The site on this 3-hydroxymyristoyl/3-hydroxydecanoyl-(acyl carrier protein) dehydratase from Povalibacter posed a problem of mixed chemistry. Aliphatic and aromatic side chains, which shed water readily, lay among charged groups and backbone amides, which need new partners when buried. A nanobody had to accommodate both.

Target sequence: MLRIPEIGRVQRTDTGVRLDFAVPASLEYFEGHFPGCALLPGVVQIGWAIEFARQHIPFDASFRSLAGVKFTRVIQPGASITLLLSFDRDRNELTFEYQVDGQPCSGGRALFEVIR

Starting nanobody: QVQLVESGGGLVRPGGSLRLSCAASGSPYLFLLMGWYRQAPGKQRELVARIDILGSINYADSVKGRFTISRDNAKNAVYLQMNSLKPEDTAVYYCNALTIHKGAEEYWGQGTQVTVSS

Predicted starting complex, target first:
């Protein structure tokens, strides 16, 4: 029962990371929560992007909202993913983009607020 | 440790309204999906309504047009406005939330009774 994939390769950049991993071959855990979907749900893509950003990019802020989220290509179970993550510390904004075979599949921004 | 705390249940006459509230206490996790399930005596627990972080909403057919779900991300709260209540809506209503933090954990409230009766 794999809920968060294992990261295969990590490449650090100036503002973030590039992560390579495989989508689990079975998405059964999510099927009960997202019925009728045999593909990687967009909500799961957002959740993984935020979770991986917290693990690989140090920032201390709370999630508030999403902006500019687009899903342009479906992601199949078992797909090999490149996930590009960058964090703008002045705006507290995470930018994410999922790619399969070099083709963008989804992306957007997650807006955060510093807890004072 | 996350706890979901429900409120707003009670006894109401047919045609009445109730508003259920559920708030997460504890760590400020990201909840991908929040919603309400219900279970009447002798029946299986069923989905009533749920709302995801993108704002996508699903309702059971039996409540469409009568119930409205909403969420507040800043408070990690979910709400169910129940209008035009019928006796068949009588059940224990459970808050449910799914997070991906620390292994994609699912949380349930302890339930709140809704009784619709003359």
């Amino acid at each position: 029962m794999l809920r968060i994939p294992e990261i295969g390769r990590v490449q650090r950049t100036d503002t973030g990371v590039r992560l390579d991993f495989a989508v689990p071959a079975s998405l059964e855990y999510f099927e009960g929560h997202f019925p009728g979907c045999a593909l990687l749900p967009g909500v799961v893509q957002i959740g993984w992007a935020i979770e991986f950003a917290r693990q690989h990019i140090p920032f201390d802020a709370s999630f508030r909202s999403l902006a500019g989220v687009k899903f342009t290509r479906v992601i199949q179970p078992g797909a090999s993913i490149t996930l590009l993550l960058s964090f703008d510390r002045d705006r507290n904004e995470l930018t994410f983009e999922y790619q399969v075979d070099g083709q963008p599949c989804s992306g957007g921004r997650a807006l955060f607020e510093v807890i004072r | 440790q996350v706890q979901l705390v429900e409120s707003g249940g009670g006894l109401v006459r047919p045609g009445g309204s109730l508003r259920l509230s559920c708030a997460a206490s504890g760590s400020p996790y990201l909840f991908l999906l929040m919603g309400w399930y219900r279970q009447a005596p002798g029946k299986q627990r069923e989905l009533v309504a749920r709302i995801d972080i993108l704002g996508s909403i699903n309702y059971a057919d039996s409540v469409k047009g009568r119930f409205t779900i909403s969420r507040d991300n800043a408070k990690n709260a979910v709400y169910l406005q129940m209008n035009s209540l019928k006796p068949e809506d009588t059940a224990v209503y459970y808050c449910n939330a799914l997070t991906i933090h620390k292994g994609a954990e699912e949380y349930w409230g302890q339930g709140t009774q809704v009784t619709v009766s003359s």

All structures and outcomes here were computed rather than measured, so every binding effect should be read as a prediction. Numbering runs sequentially along each chain, without an antibody scheme. Each trial edited the best nanobody so far, called the reference, and its edits were carried forward only if they improved on it.

## Trial 1

As a variant of the reference, L32N/H101R was predicted to be a far weaker binder. L32 in CDR1 had rested against target V43 and G47, while H101 in CDR3 had hydrogen-bonded to target E51. The variant could not be placed reliably. An amide on that nonpolar helix surface was a plausible liability, though the edits were not separated.

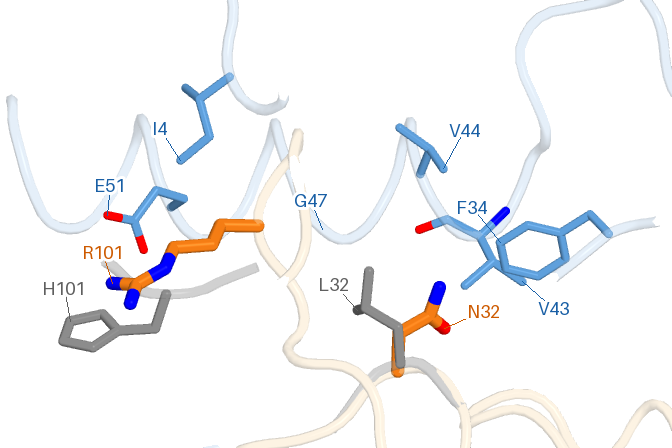
L32N/H101R overlaid on the earlier pose, with old side chains in gray, new ones in orange, and target residues including V43, G47 and E51 in blue. Throughout, dashed lines are the polar contacts of just the one model drawn; the text follows the consensus of the predictions, so the two can differ.

## Trial 2

The R50Y/E106D mutant looked like a step backward in the model. R50 in CDR2 had lain against target H33 and hydrogen-bonded to its backbone, whereas tyrosine only grazed target P35. Position 106 in CDR3 brushed target H33 with either acid, so the lost arginine contact seemed the likelier cost.

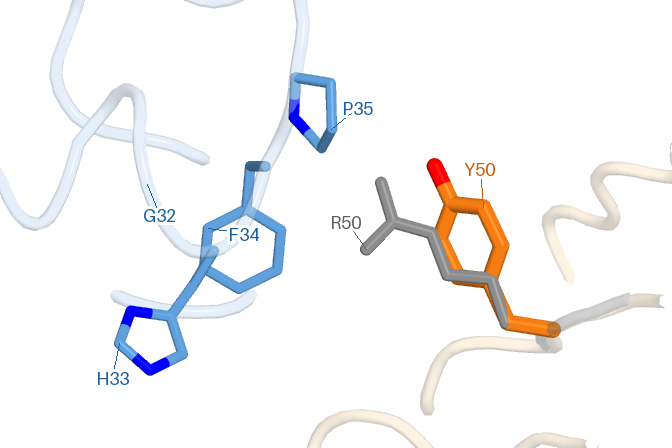
R50Y beside target G32, H33, F34 and P35.

## Trial 3

Against the target, the H101R/E106Y variant was predicted to perform better than the reference, and it took over that role. R101 turned the hydrogen bond with target E51 into a salt bridge. Y106 both leaned on and hydrogen-bonded to target H33, which glutamate had hardly reached. Either could have supplied the gain, and the tolerance of arginine here pointed to L32N as the trouble in trial 1.

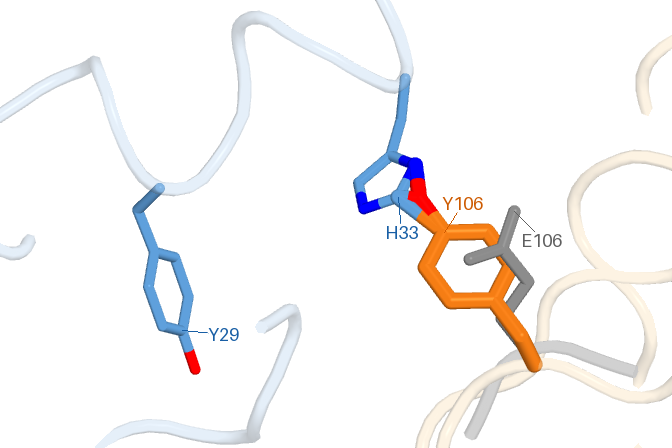
E106Y with target Y29 and H33.

## Trial 4

Following G55L/G103V/A104L, computed binding improved, and all three edits were kept. None of these positions had held a steady contact in the reference, and L55 in CDR2 still had none. In CDR3, V103 now met target M1 and R3. L104 settled among target L2, Y29, F30 and V44, with its backbone hydrogen-bonded to the L2 backbone and to Y29. The gain probably came from this added nonpolar burial and main-chain pairing.

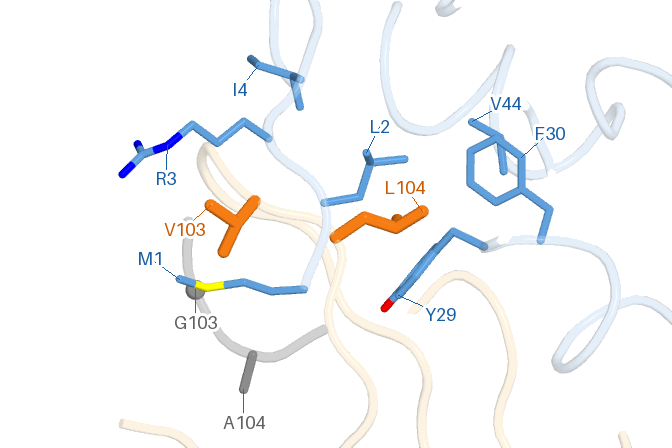
A104L and G103V near target M1, L2, R3 and Y29, with the old binder overlaid on the new pose.

## Trial 5

As a variant of the reference, L32A/K102R/Y106N was a far weaker binder by prediction. A32 scarcely reached target V43 and lost target G47, while N106 gave up tyrosine's hydrogen bond and close fit with target H33. R102 in CDR3 kept the backbone pairing with target I4 and extended it to R3, but this apparently could not offset two smaller side chains and some loosening of CDR2.

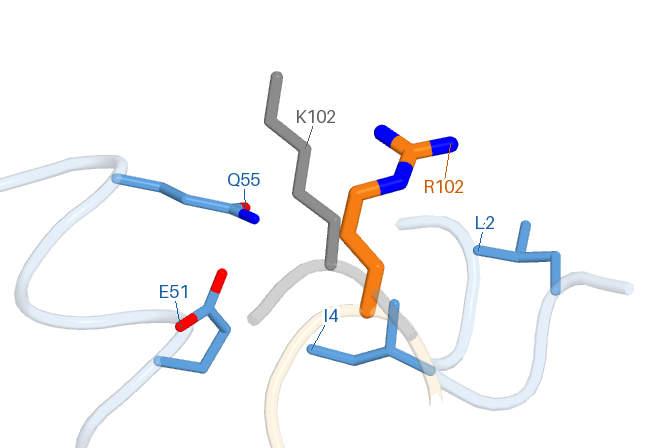
K102R with target L2, I4, E51 and Q55.

## Trial 6

The L32A/I100E mutant looked like a large step backward in the prediction. I100 in CDR3 had nestled among target I4, G47, W48 and E51, and no dependable arrangement emerged for the variant. Glutamate would have brought charge into a largely nonpolar pocket beside another acid, while alanine again withdrew leucine's cover from the target helix.

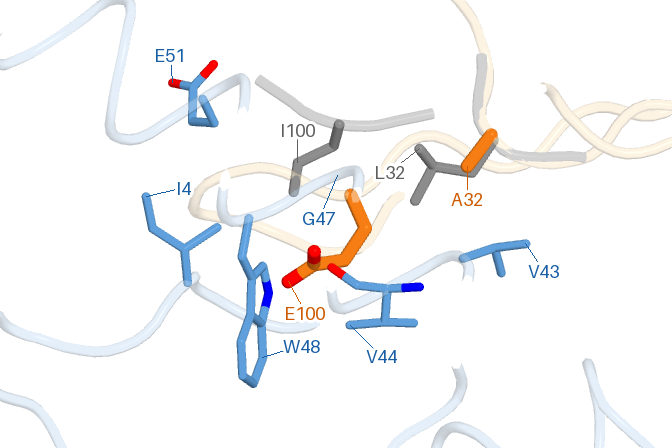
I100E and L32A overlaid on the earlier pose, near target I4, V43, G47, W48 and E51.

## Trial 7

Against the target, I53W/L54G fared far worse than the reference in the model. These CDR2 residues had shared a hydrophobic patch, I53 touching target V43, I46, F63 and L66, and L54 touching target I46, L66, V69 and F71. The variant's position was uncertain. Tryptophan may have crowded one part of the patch while glycine left another empty.

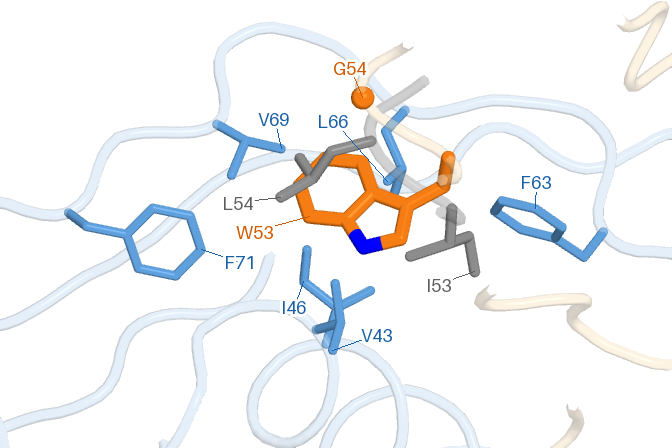
I53W and L54G with target V43, I46, F63, L66, V69 and F71.

## Trial 8

Following L33I/K102G, the target was expected to be bound better, and this variant became the reference. In CDR1, isoleucine preserved leucine's contact with target F34. G102 retained the backbone pairing with target I4 and added a backbone hydrogen bond to target E51, although L104 lost its bond to target Y29. Glycine's flexibility may have let the loop turn toward the acid, but its share of the gain was not isolated.

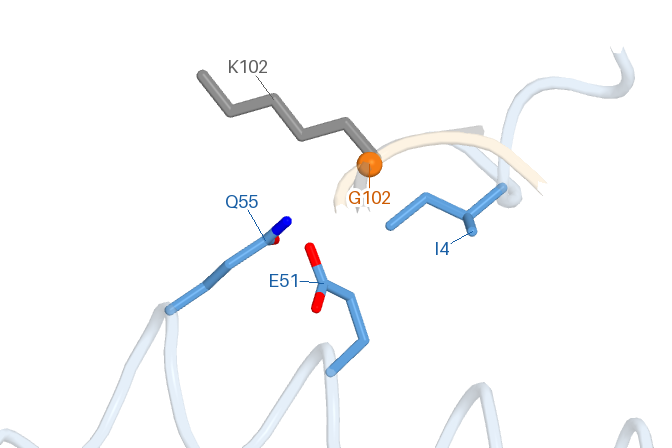
K102G with target I4, E51 and Q55.

## Trial 9

As a variant of the reference, L32R/L104W was modelled as a far weaker binder. L32 had covered target G47, and L104 had fitted against target L2 and Y29 while pairing with the L2 backbone. The model found no convincing placement for the variant. Both replacements were larger and one was charged, so either could have disrupted a close nonpolar fit.

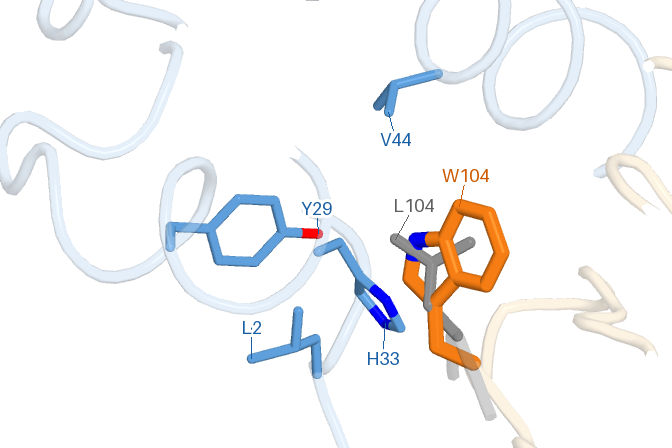
L104W overlaid on the earlier pose, among target L2, Y29, H33 and V44.

## Trial 10

The I33V/L98K/V103I mutant looked like a setback in predicted binding. The shorter V33 lost target F34. In CDR3, K98 traded leucine's nonpolar contact with target H33 for a hydrogen bond to its backbone, and I103 kept target M1 and R3 but lost L2. Binder I100 and G102 also let go of target E51, so the new bond seemed poor compensation for scattered losses.

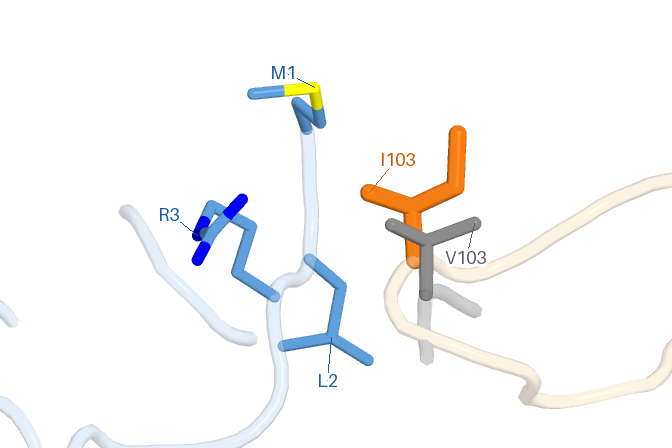
V103I with target M1, L2 and R3.

## Trial 11

Against the target, L54P/I100V was computed to perform far worse than the reference. P54 still touched target I46 and L66 but no longer reached V69 or F71. V100, just one carbon smaller than isoleucine, kept only target E51 and lost I4, G47 and W48. Both residues remained nonpolar, which suggested that reach and shape mattered as well as hydrophobicity.

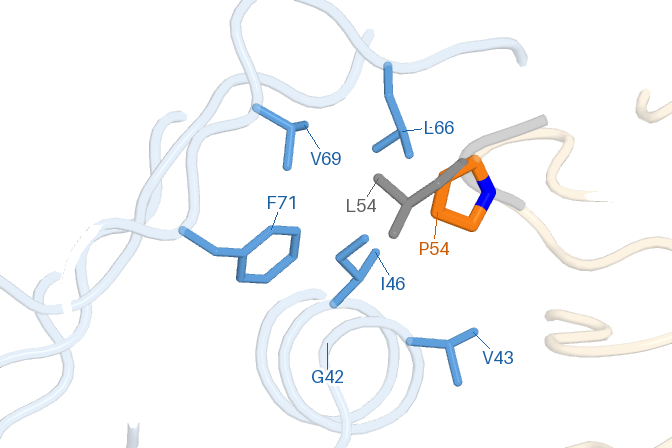
L54P with target I46, L66, V69 and F71.

## Trial 12

Following L30M/I100T/V103E, predicted binding fell far below that of the reference. M30 in CDR1 maintained leucine's contacts with target I50 and F63, and E103 lost target L2 but formed a salt bridge with target R3. The small, polar T100 retained only target G47. The underfilled pocket was the likeliest cause, and the new ion pair did not rescue the design.

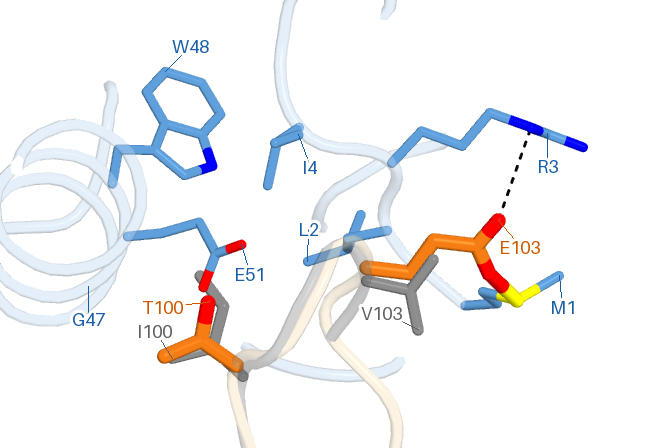
V103E and I100T with target M1, R3, I4, G47 and W48.

## Trial 13

As a variant of the reference, L98S/V103A was predicted to be a weaker binder. Serine lost leucine's contact with target H33, and alanine kept target R3 while losing M1 and L2. As in trial 10, binder I100 and G102 parted from target E51, hinting that L98 helped to position the rest of CDR3.

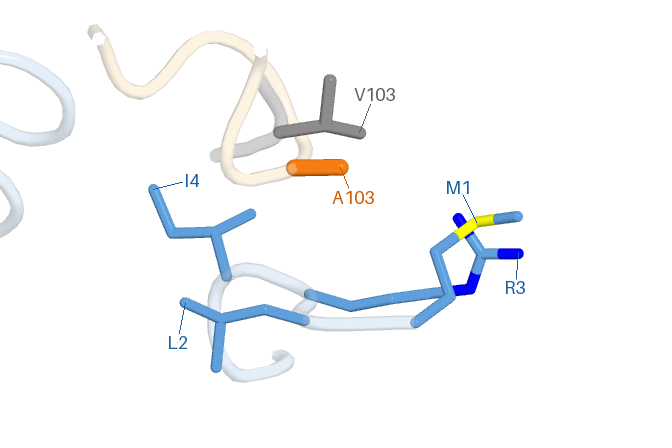
V103A with target M1, L2, R3 and I4.

## Trial 14

The I33R/V103A mutant looked about even with the reference in the model and was not adopted. R33 gave up target F34 and only skimmed target H33. A103 touched target M1 and R3 but not L2, and binder L54 gained target G42. Unless the edits offset each other, both positions were tolerant, making L98S the likelier cost in trial 13.

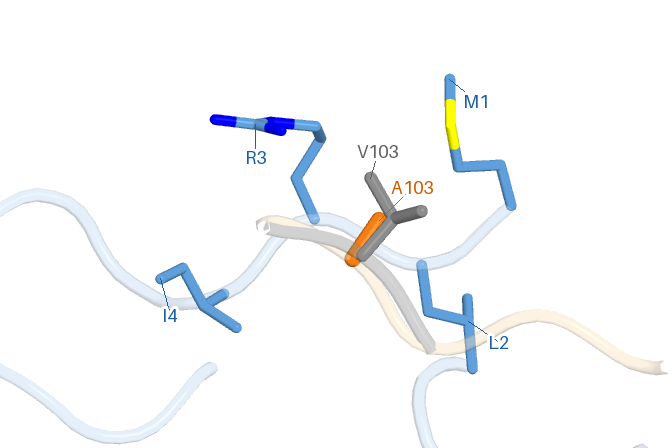
V103A beside target M1, L2, R3 and I4.

## Trial 15

Against the target, L32F/I53P performed far worse than the reference by prediction. L32 had lain over target G47, and I53 against target I46, F63 and L66, but the variant had no trustworthy docked position. A rigid aromatic ring may have fitted the helix poorly, while proline could have both distorted CDR2 and uncovered the patch.

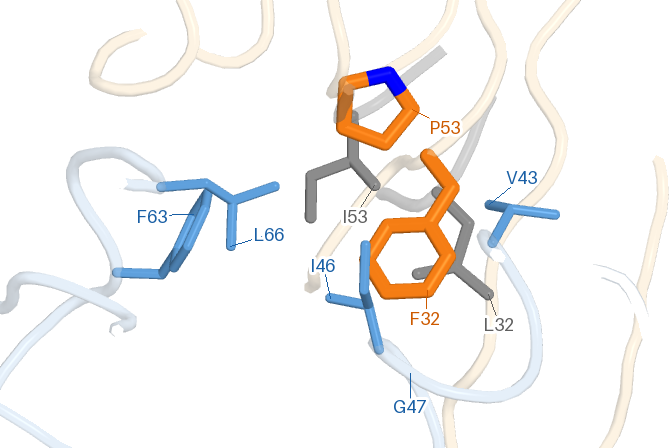
L32F and I53P with target V43, I46, G47, F63 and L66.

## Trial 16

Following I53W/V103D, the target was expected to be bound far less well. The variant could not be located with any certainty, so the fate of the contacts from I53 to target I46, F63 and L66, and from V103 to target M1, L2 and R3, was unknown. Tryptophan's bulk again drew suspicion, although aspartate could also have contributed.

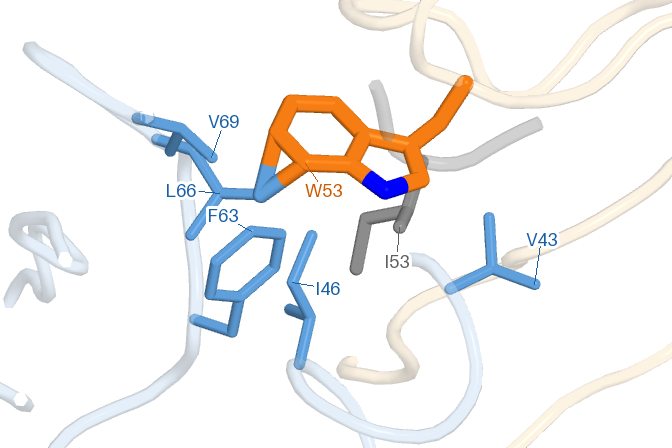
I53W with target V43, I46, F63, L66 and V69.

## Trial 17

As a variant of the reference, S56N/I100L was predicted to be about equally effective, and the reference stood. Position 56 in CDR2 had no lasting contact with either side chain. L100 reproduced isoleucine's contacts with target I4, G47, W48 and E51, suggesting that the pocket accepted either branching pattern at this volume.

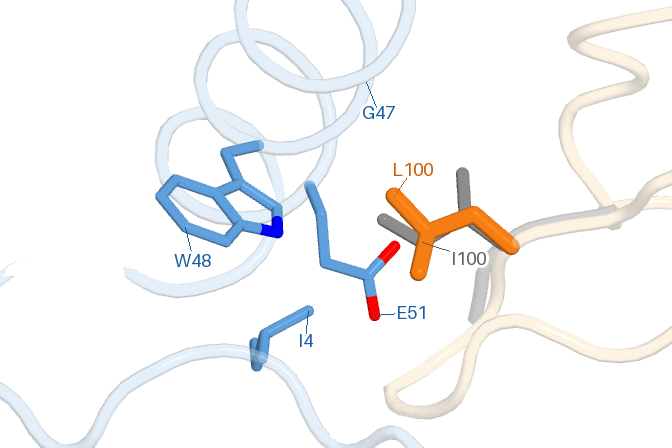
I100L with target I4, G47, W48 and E51.

## Trial 18

The L98R/I100M mutant looked like a major loss in computed binding. R98 made only glancing contact with target H33, where leucine had rested. M100 held target W48 alone, and binder G102 lost its bond to target E51. Methionine's flexible, unbranched chain may have filled the pocket poorly despite its similar size, though arginine could have displaced the loop.

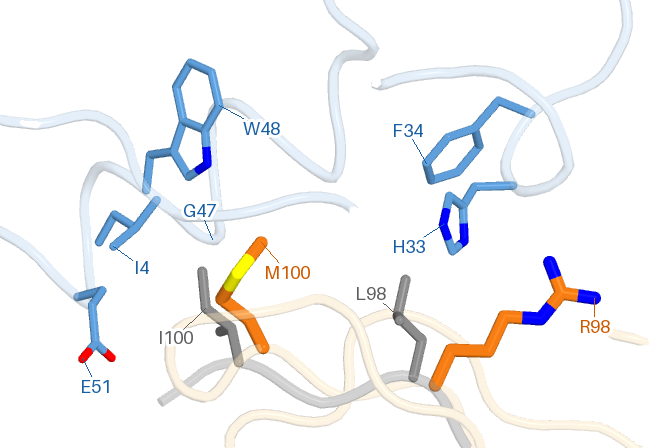
I100M and L98R with target I4, H33, G47, W48 and E51.

## Trial 19

Against the target, I53W/L54W/L98W was modelled as performing far worse than the reference. I53 and L54 had covered the patch around target I46 and L66, and L98 had touched target H33. No reliable complex was obtained. Three indole rings probably exceeded the room available, but the cost could not be assigned to any one.

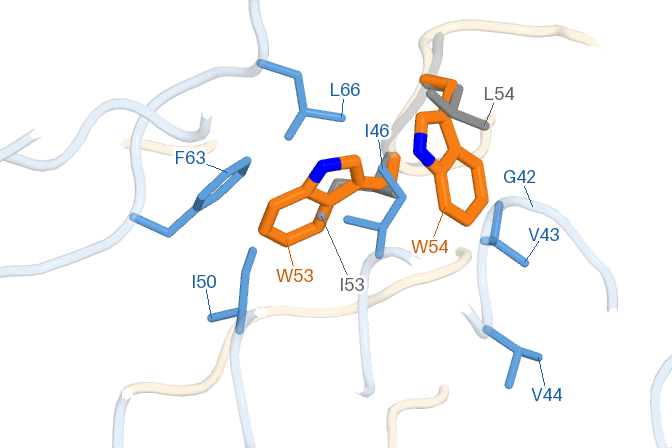
L54W and I53W overlaid on the earlier pose, near target V43, I46, F63 and L66.

## What the predictions favored

The best design was the variant from trial 8, carrying L33I/G55L/H101R/K102G/G103V/A104L/E106Y. It was predicted to bind far better than the starting nanobody, with a confidently modelled interface.

Final nanobody: QVQLVESGGGLVRPGGSLRLSCAASGSPYLFLIMGWYRQAPGKQRELVARIDILLSINYADSVKGRFTISRDNAKNAVYLQMNSLKPEDTAVYYCNALTIRGVLEYYWGQGTQVTVSS

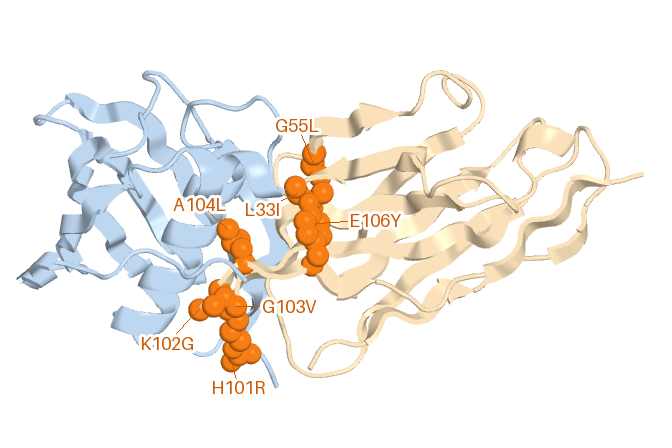
The whole final complex, with the target in pale blue, the binder in pale orange, and side chains that differ from the start as orange spheres.

The predictions favored branched aliphatic side chains of closely matched size at the core of the interface. These were L32 over target G47, I53 and L54 on the patch formed by target I46, F63, L66, V69 and F71, and isoleucine or leucine at 100 among target I4, G47, W48 and E51. Binder L30 and framework N73 added support at target F63.

Around that core, the models favored CDR3 backbone pairing with the target's N-terminus, through G102 to I4 and L104 to L2, with the L104 side chain against target L2 and Y29. Target H33 was best served by binder L98 and Y106, and R50 seemed worth retaining. R101 was carried forward, although neither its salt bridge nor the R50 hydrogen bond was among the final contacts. Positions 33, 56 and 103 appeared more forgiving.

Since edits always came in groups, these preferences remained inferences. The predictions argued against shrinking the core residues, making them polar or charged, or replacing them with proline or large aromatic rings, and against exchanging a close nonpolar fit for an extra hydrogen bond or salt bridge.